# Mutating a minibinder against an SRPBCC family protein

The starting design is a 93-residue helical minibinder whose first two helices lie against a largely hydrophobic helical stretch of its target, a bacterial SRPBCC family protein. Acidic binder residues meet the target's lysines and arginines around this patch.

Target: MRLTAAIDIAAPAEIVWRCIDEPEQIVRWVEGAVEHRYLGPRDPAHPVGQKFVQRLKQGSKVSVFEGTLIAFERLRHFAFVIPSPAYSSEAHFRLSAQGPERTHVDYAIDVTLHTGKAKIAAALLRVPLGFFVKKQMRRLEALALSLHGAGA

Starting design: SDALEKAADFAERFAEPLAKRGDPDEDVVERLFYRQIPIAEKLAESDDGDEDEDEEIREDIRELLKMMREYSEAMGEPDDALEEMLEEFLEEN

All structures and outcomes here come from computed predictions, not from measurements. Each mutant alters the binder and is compared with the template, the best design so far.

1. Does S1W/A44N/S46E push predicted affinity up or down? Ser1 grazes target Ile120, while the Ala44 backbone and Ser46 hydrogen-bond to target Thr115 and Lys117, respectively. Down, and sharply. No reliable binding pose emerges, and the effects of the three mutations cannot be separated.

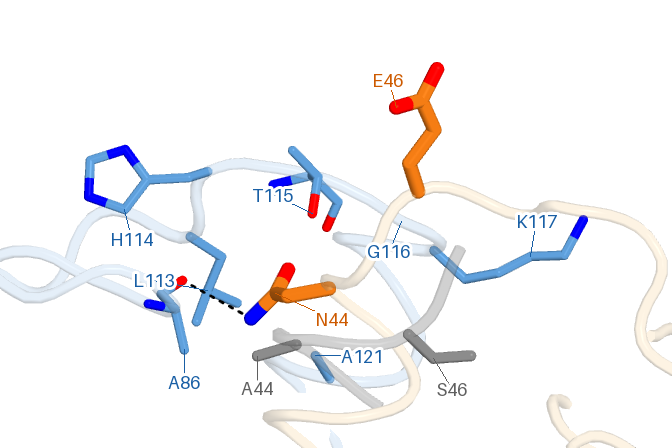
A44N and S46E near target Thr115 and Lys117, with old side chains gray, new ones orange and target residues blue. Dashes in these pictures mark polar contacts in a single prediction; some don't hold up in repeat predictions, and the text doesn't count them.

2. Should we expect A8V, at an alanine resting on target Leu124, to boost binding? No, expect a steep decline. The binder no longer docks convincingly, which suggests that this spot suits a small, helix-favoring alanine better than a branched valine.

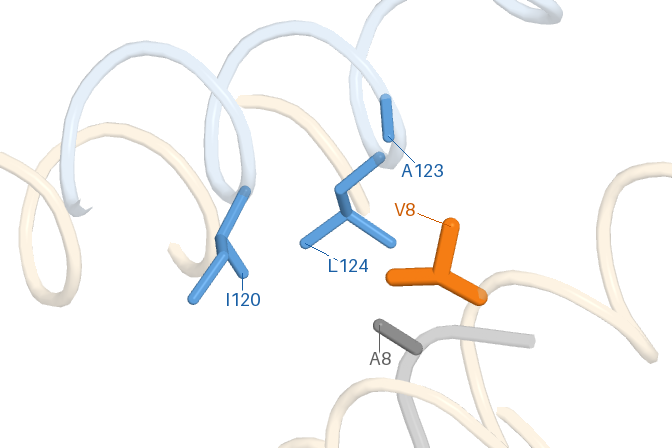
A8V beside target Ile120, Ala123 and Leu124.

3. Phe33 nestles among target Pro128, Phe131 and Phe132, and Asp54 pairs with target Lys117. If F33V/D54Q were the only difference from the template, would binding stay the same? No, it is predicted to fall greatly. The pose is uncertain; losing the ring, the charge or both may be responsible.

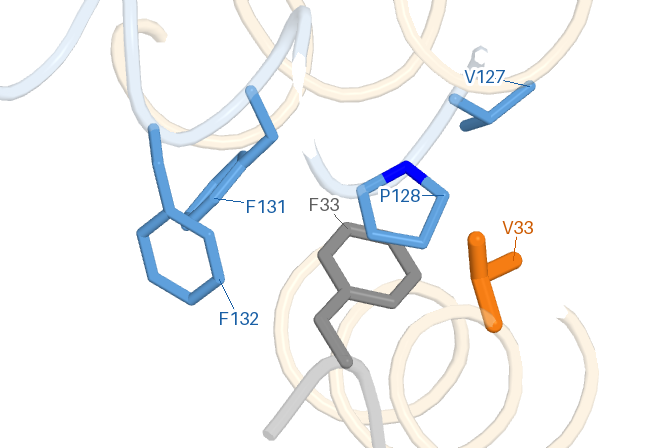
F33V, overlaid on the template's pose, near target Pro128, Phe131 and Phe132.

4. Could A8L/I37T/L43Q strengthen binding? On the target, Ala8 touches Leu124; Ile37 touches Leu125, Pro128 and Phe132; and Leu43 touches Thr115, Lys117, Ile120 and Ala121. No, modelled binding weakens drastically. No dependable complex forms, perhaps through crowding at position 8 or new polar groups facing a greasy surface.

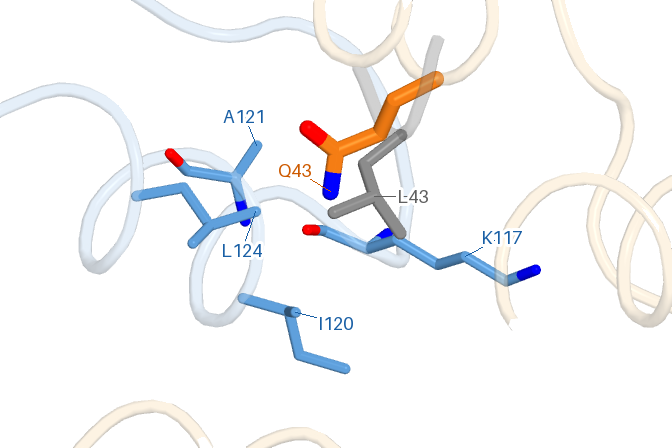
L43Q, overlaid on the template's pose, near target Lys117, Ile120 and Ala121.

5. Is E12K/A15T/F33L an improvement? Glu12 meets target Ala123 and Arg126, Ala15 meets target Val127, and Phe33 fills the proline and phenylalanine patch. No, it is a long step backward in the prediction. The binder's placement is unresolved, though trading a salt bridge for repulsion from Arg126 is one plausible cause.

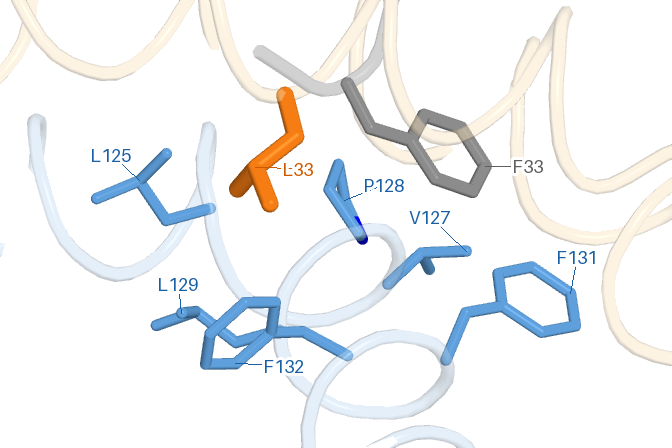
F33L among target Pro128, Phe131 and Phe132.

6. Glu5 pairs with target Lys119 and touches Ile120, while Ile39 leans on target Leu124. Does E5D/I39S bind more tightly or more loosely than the template? Far more loosely, as computed. There is no trustworthy pose, but aspartate's shorter reach and serine's loss of hydrophobic surface could each matter.

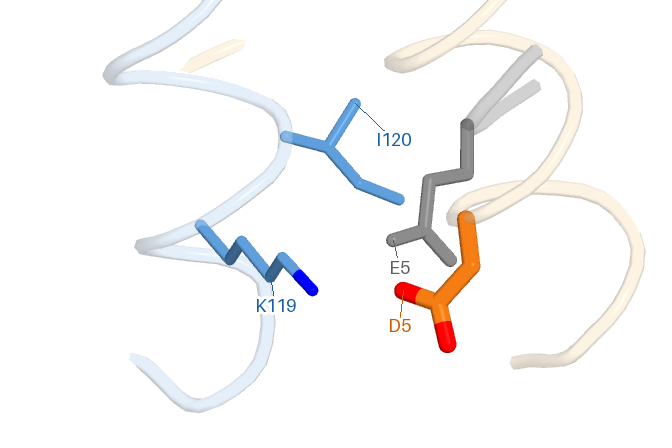
E5D, overlaid on the template's pose, near target Lys119 and Ile120.

7. Which way does A15L/F33Y move predicted affinity, given that Ala15 touches target Val127 and Phe33 touches target Pro128, Phe131 and Phe132? Down, by a wide margin. Leu15 keeps Val127, but Tyr33 loses Phe131, and binder Ile37 loses Pro128 and Phe132. The added bulk or hydroxyl may unsettle the central packing.

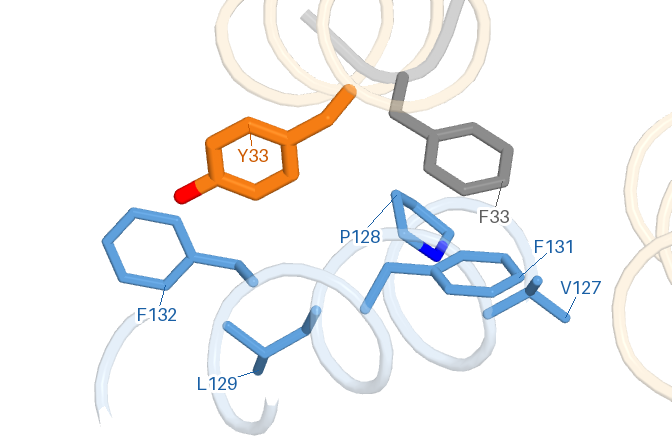
F33Y beside target Pro128, Phe131 and Phe132.

8. Should we expect a boost from E41M, where the glutamate only brushes target Tyr87? Yes, a boost is predicted. Met41 settles against target Tyr87 and Leu125, probably because a flexible nonpolar chain suits them better than a charge. Some contacts with target Phe131 and Phe132 lapse, but this mutant becomes the template.

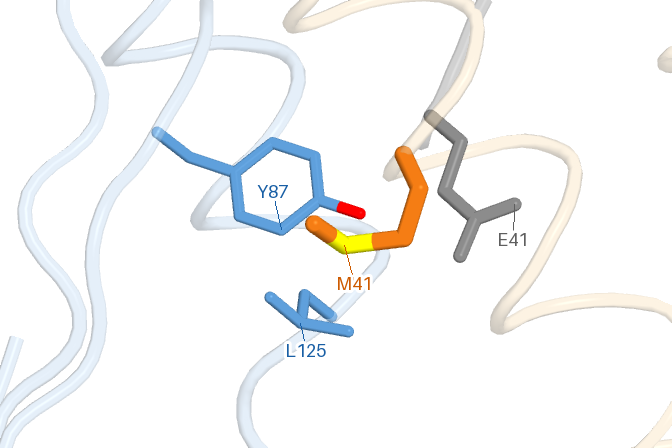
E41M beside target Tyr87 and Leu125.

9. Would binding remain the same with A8S/E45A/L64K? Ala8 rests on target Leu124, which binder Leu64 also skims, and Glu45 touches target Ala86. No, a large decrease is predicted. Docking becomes unreliable, possibly because a hydroxyl and a charge arrive near hydrophobic Leu124.

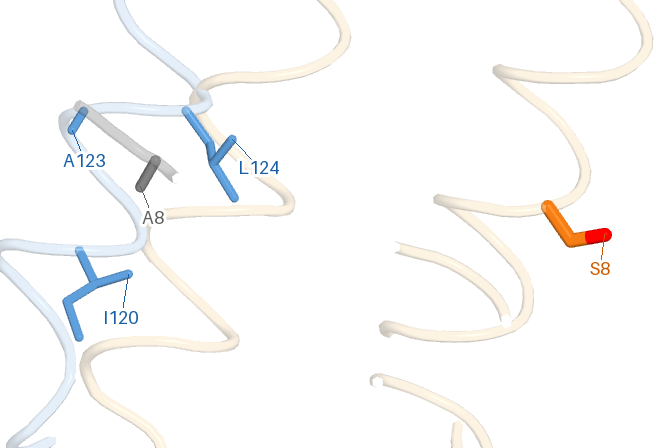
A8S, overlaid on the template's pose, near target Ile120, Ala123 and Leu124.

10. On the target, Ala8 touches Leu124, Tyr34 hydrogen-bonds to Glu31 and touches Phe132, and Ile37 covers Leu125 and Pro128. Could A8V/Y34W/I37D tighten binding? No, computed binding drops severely. No clear pose results. A8V was already damaging alone, and an aspartate on the hydrophobic patch may add to the harm.

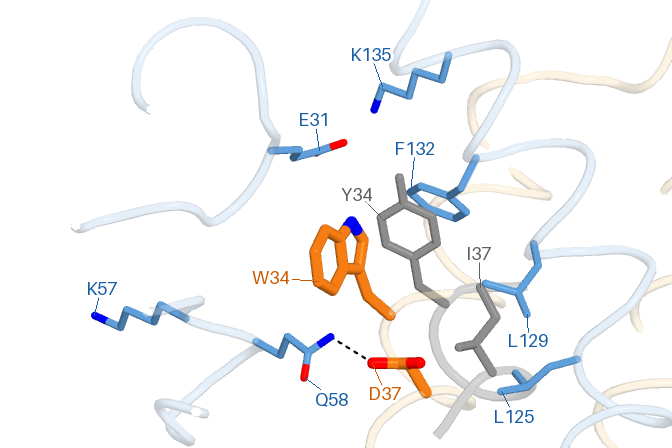
Y34W and I37D near target Glu31, Leu125 and Phe132.

11. Does E12R/F33N/I37V improve on the template? Glu12 pairs with target Arg126, Phe33 contacts target Pro128 and Phe131, and Ile37 contacts target Leu125 and Pro128. No, the prediction is a major setback. The model finds no convincing arrangement; charge repulsion and reduced hydrophobic cover are both candidate causes.

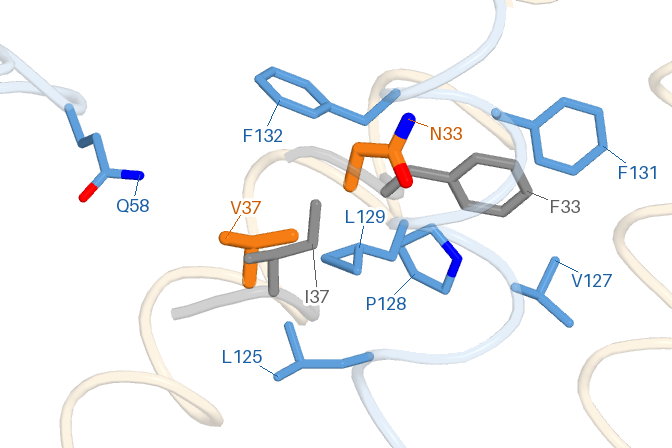
I37V and F33N near target Leu125, Pro128 and Phe131.

12. Is Y34R/L43A a tighter or a looser binder? Tyr34 engages target Glu31 and Phe132, and Leu43 lies against target Lys117, Ile120 and Ala121. Tighter, as modelled. Arg34 forms a salt bridge with Glu31 and keeps Phe132, despite the like charge of target Lys135 nearby. Ala43 retains Ala121, and binder Leu4 and Ala8 now reach Ile120. The charge pair, a closer fit or both may help, and both mutations join the template.

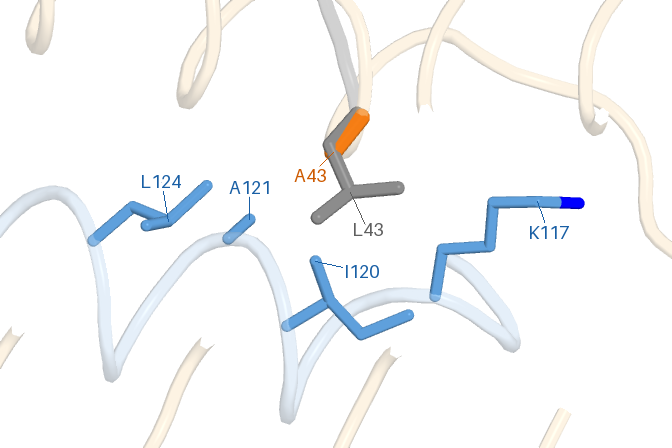
L43A beside target Lys117, Ile120 and Ala121.

13. Phe33 now spans target Val127, Pro128, Phe131 and Phe132. Does F33M raise or lower predicted affinity? It lowers it. Met33 reaches the same residues, but binder Glu26 loses its salt bridge to target Arg138. A flexible chain presumably fits this patch less well than a flat, nonpolar ring.

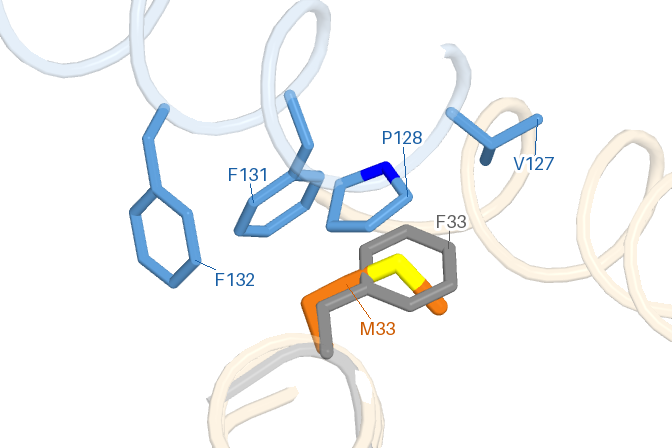
F33M among target Val127, Pro128, Phe131 and Phe132.

14. Should A40G/A44L/D48E boost binding? Ala40 touches target Leu124 and Leu125, the Ala44 backbone bonds to target Thr115, and Asp48 pairs with target Lys117. Yes, a gain is expected. Gly40 and Glu48 make only glancing contact, while Leu44 reaches target Ala86, Leu113 and Ala121, keeps the Thr115 bond and adds a backbone hydrogen bond to Gly116. Filling that hollow may explain the gain, though no mutant isolates it. All three mutations are carried forward.

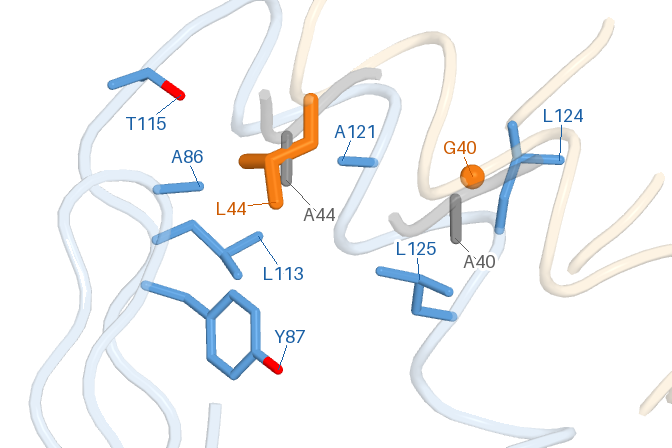
A44L and A40G near target Ala86, Leu113, Ala121 and Leu125.

15. If I61L, at an isoleucine touching target Leu124, were the only change, would binding remain the same? Yes, it is predicted to stay about level. Leu61 keeps that contact, so either isomer seems to serve. The template is unchanged.

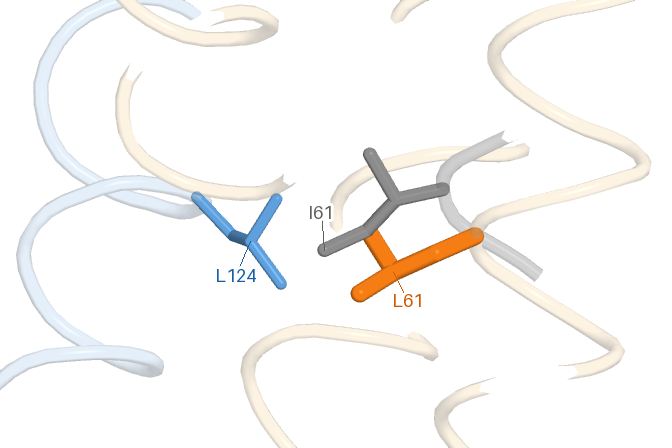
I61L beside target Leu124.

16. Could E53A, at a glutamate with no lasting target contact, strengthen binding? No, modelled binding holds roughly steady. Ala53 finds no regular partner either, which probably explains the indifference, and it is not kept.

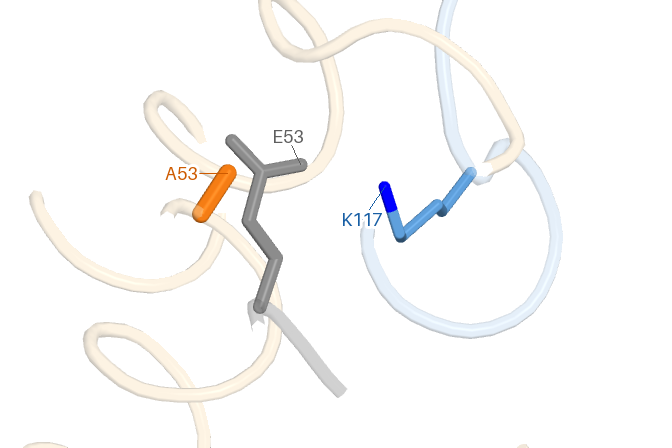
E53A shown with target Lys117.

17. Is D9E/A19L/F33M an advance on the template? Asp9 grazes target Ala123, Ala19 skims target Val127 and Phe131, and Phe33 occupies its central patch. No, it is predicted to be far worse, with no reliable pose. F33M alone hurt less on the previous template, so the other mutations may compound it.

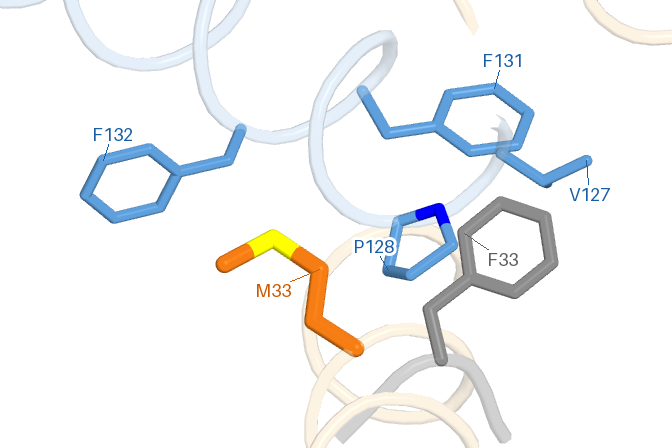
F33M near target Val127, Pro128, Phe131 and Phe132.

18. Asp47 hydrogen-bonds through its backbone to target Lys117. Does D47A bind more tightly or more loosely? Neither; it is computed to bind about as well. Ala47 preserves the bond, which apparently needs no acidic side chain, and the template stands.

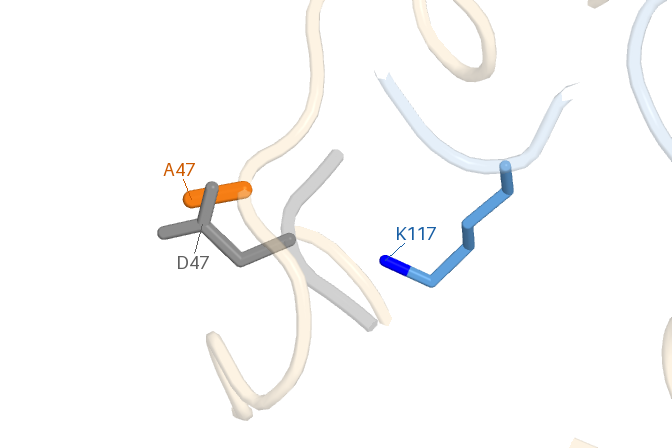
D47A beside target Lys117.

The best design is mutant 14, which carries Y34R/A40G/E41M/L43A/A44L/D48E. It has a confidently modelled interface and is predicted to bind far better than the starting design.

Final design: SDALEKAADFAERFAEPLAKRGDPDEDVVERLFRRQIPIGMKALESDEGDEDEDEEIREDIRELLKMMREYSEAMGEPDDALEEMLEEFLEEN

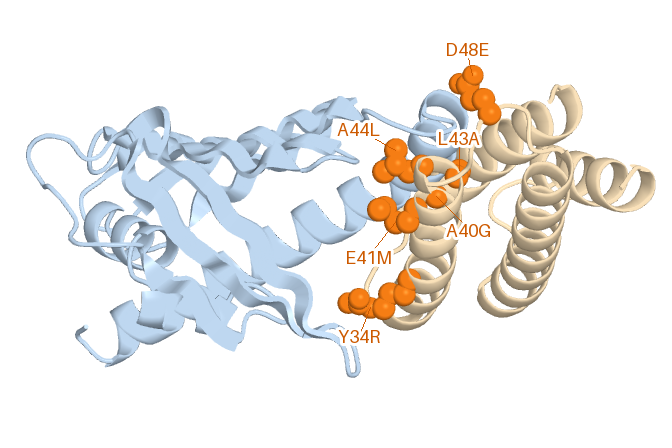
The final complex, with the target pale blue, the binder pale orange and side chains that differ from the start as orange spheres.

The predictions favor a hydrophobic binder face along the target's Ile120 to Phe132. Single mutations support keeping a small alanine at binder position 8 and phenylalanine at 33, and placing nonpolar methionine at 41. Combined mutations suggest, less directly, isoleucines at 37 and 39, a small residue at 43, leucine at 44, and arginine at 34 opposite target Glu31.

Around that face, the favored design keeps acids opposite the target's basic residues: Glu12 and Glu16 by Arg126, Glu26 by Arg138, Glu30 by Lys135 and Asp54 by Lys117. Binder positions 47, 53 and 61 tolerate the substitutions tried. The predictions argue against replacing Ala8 or Phe33 and, more tentatively, against polar groups in the hydrophobic center or a positive charge at position 12.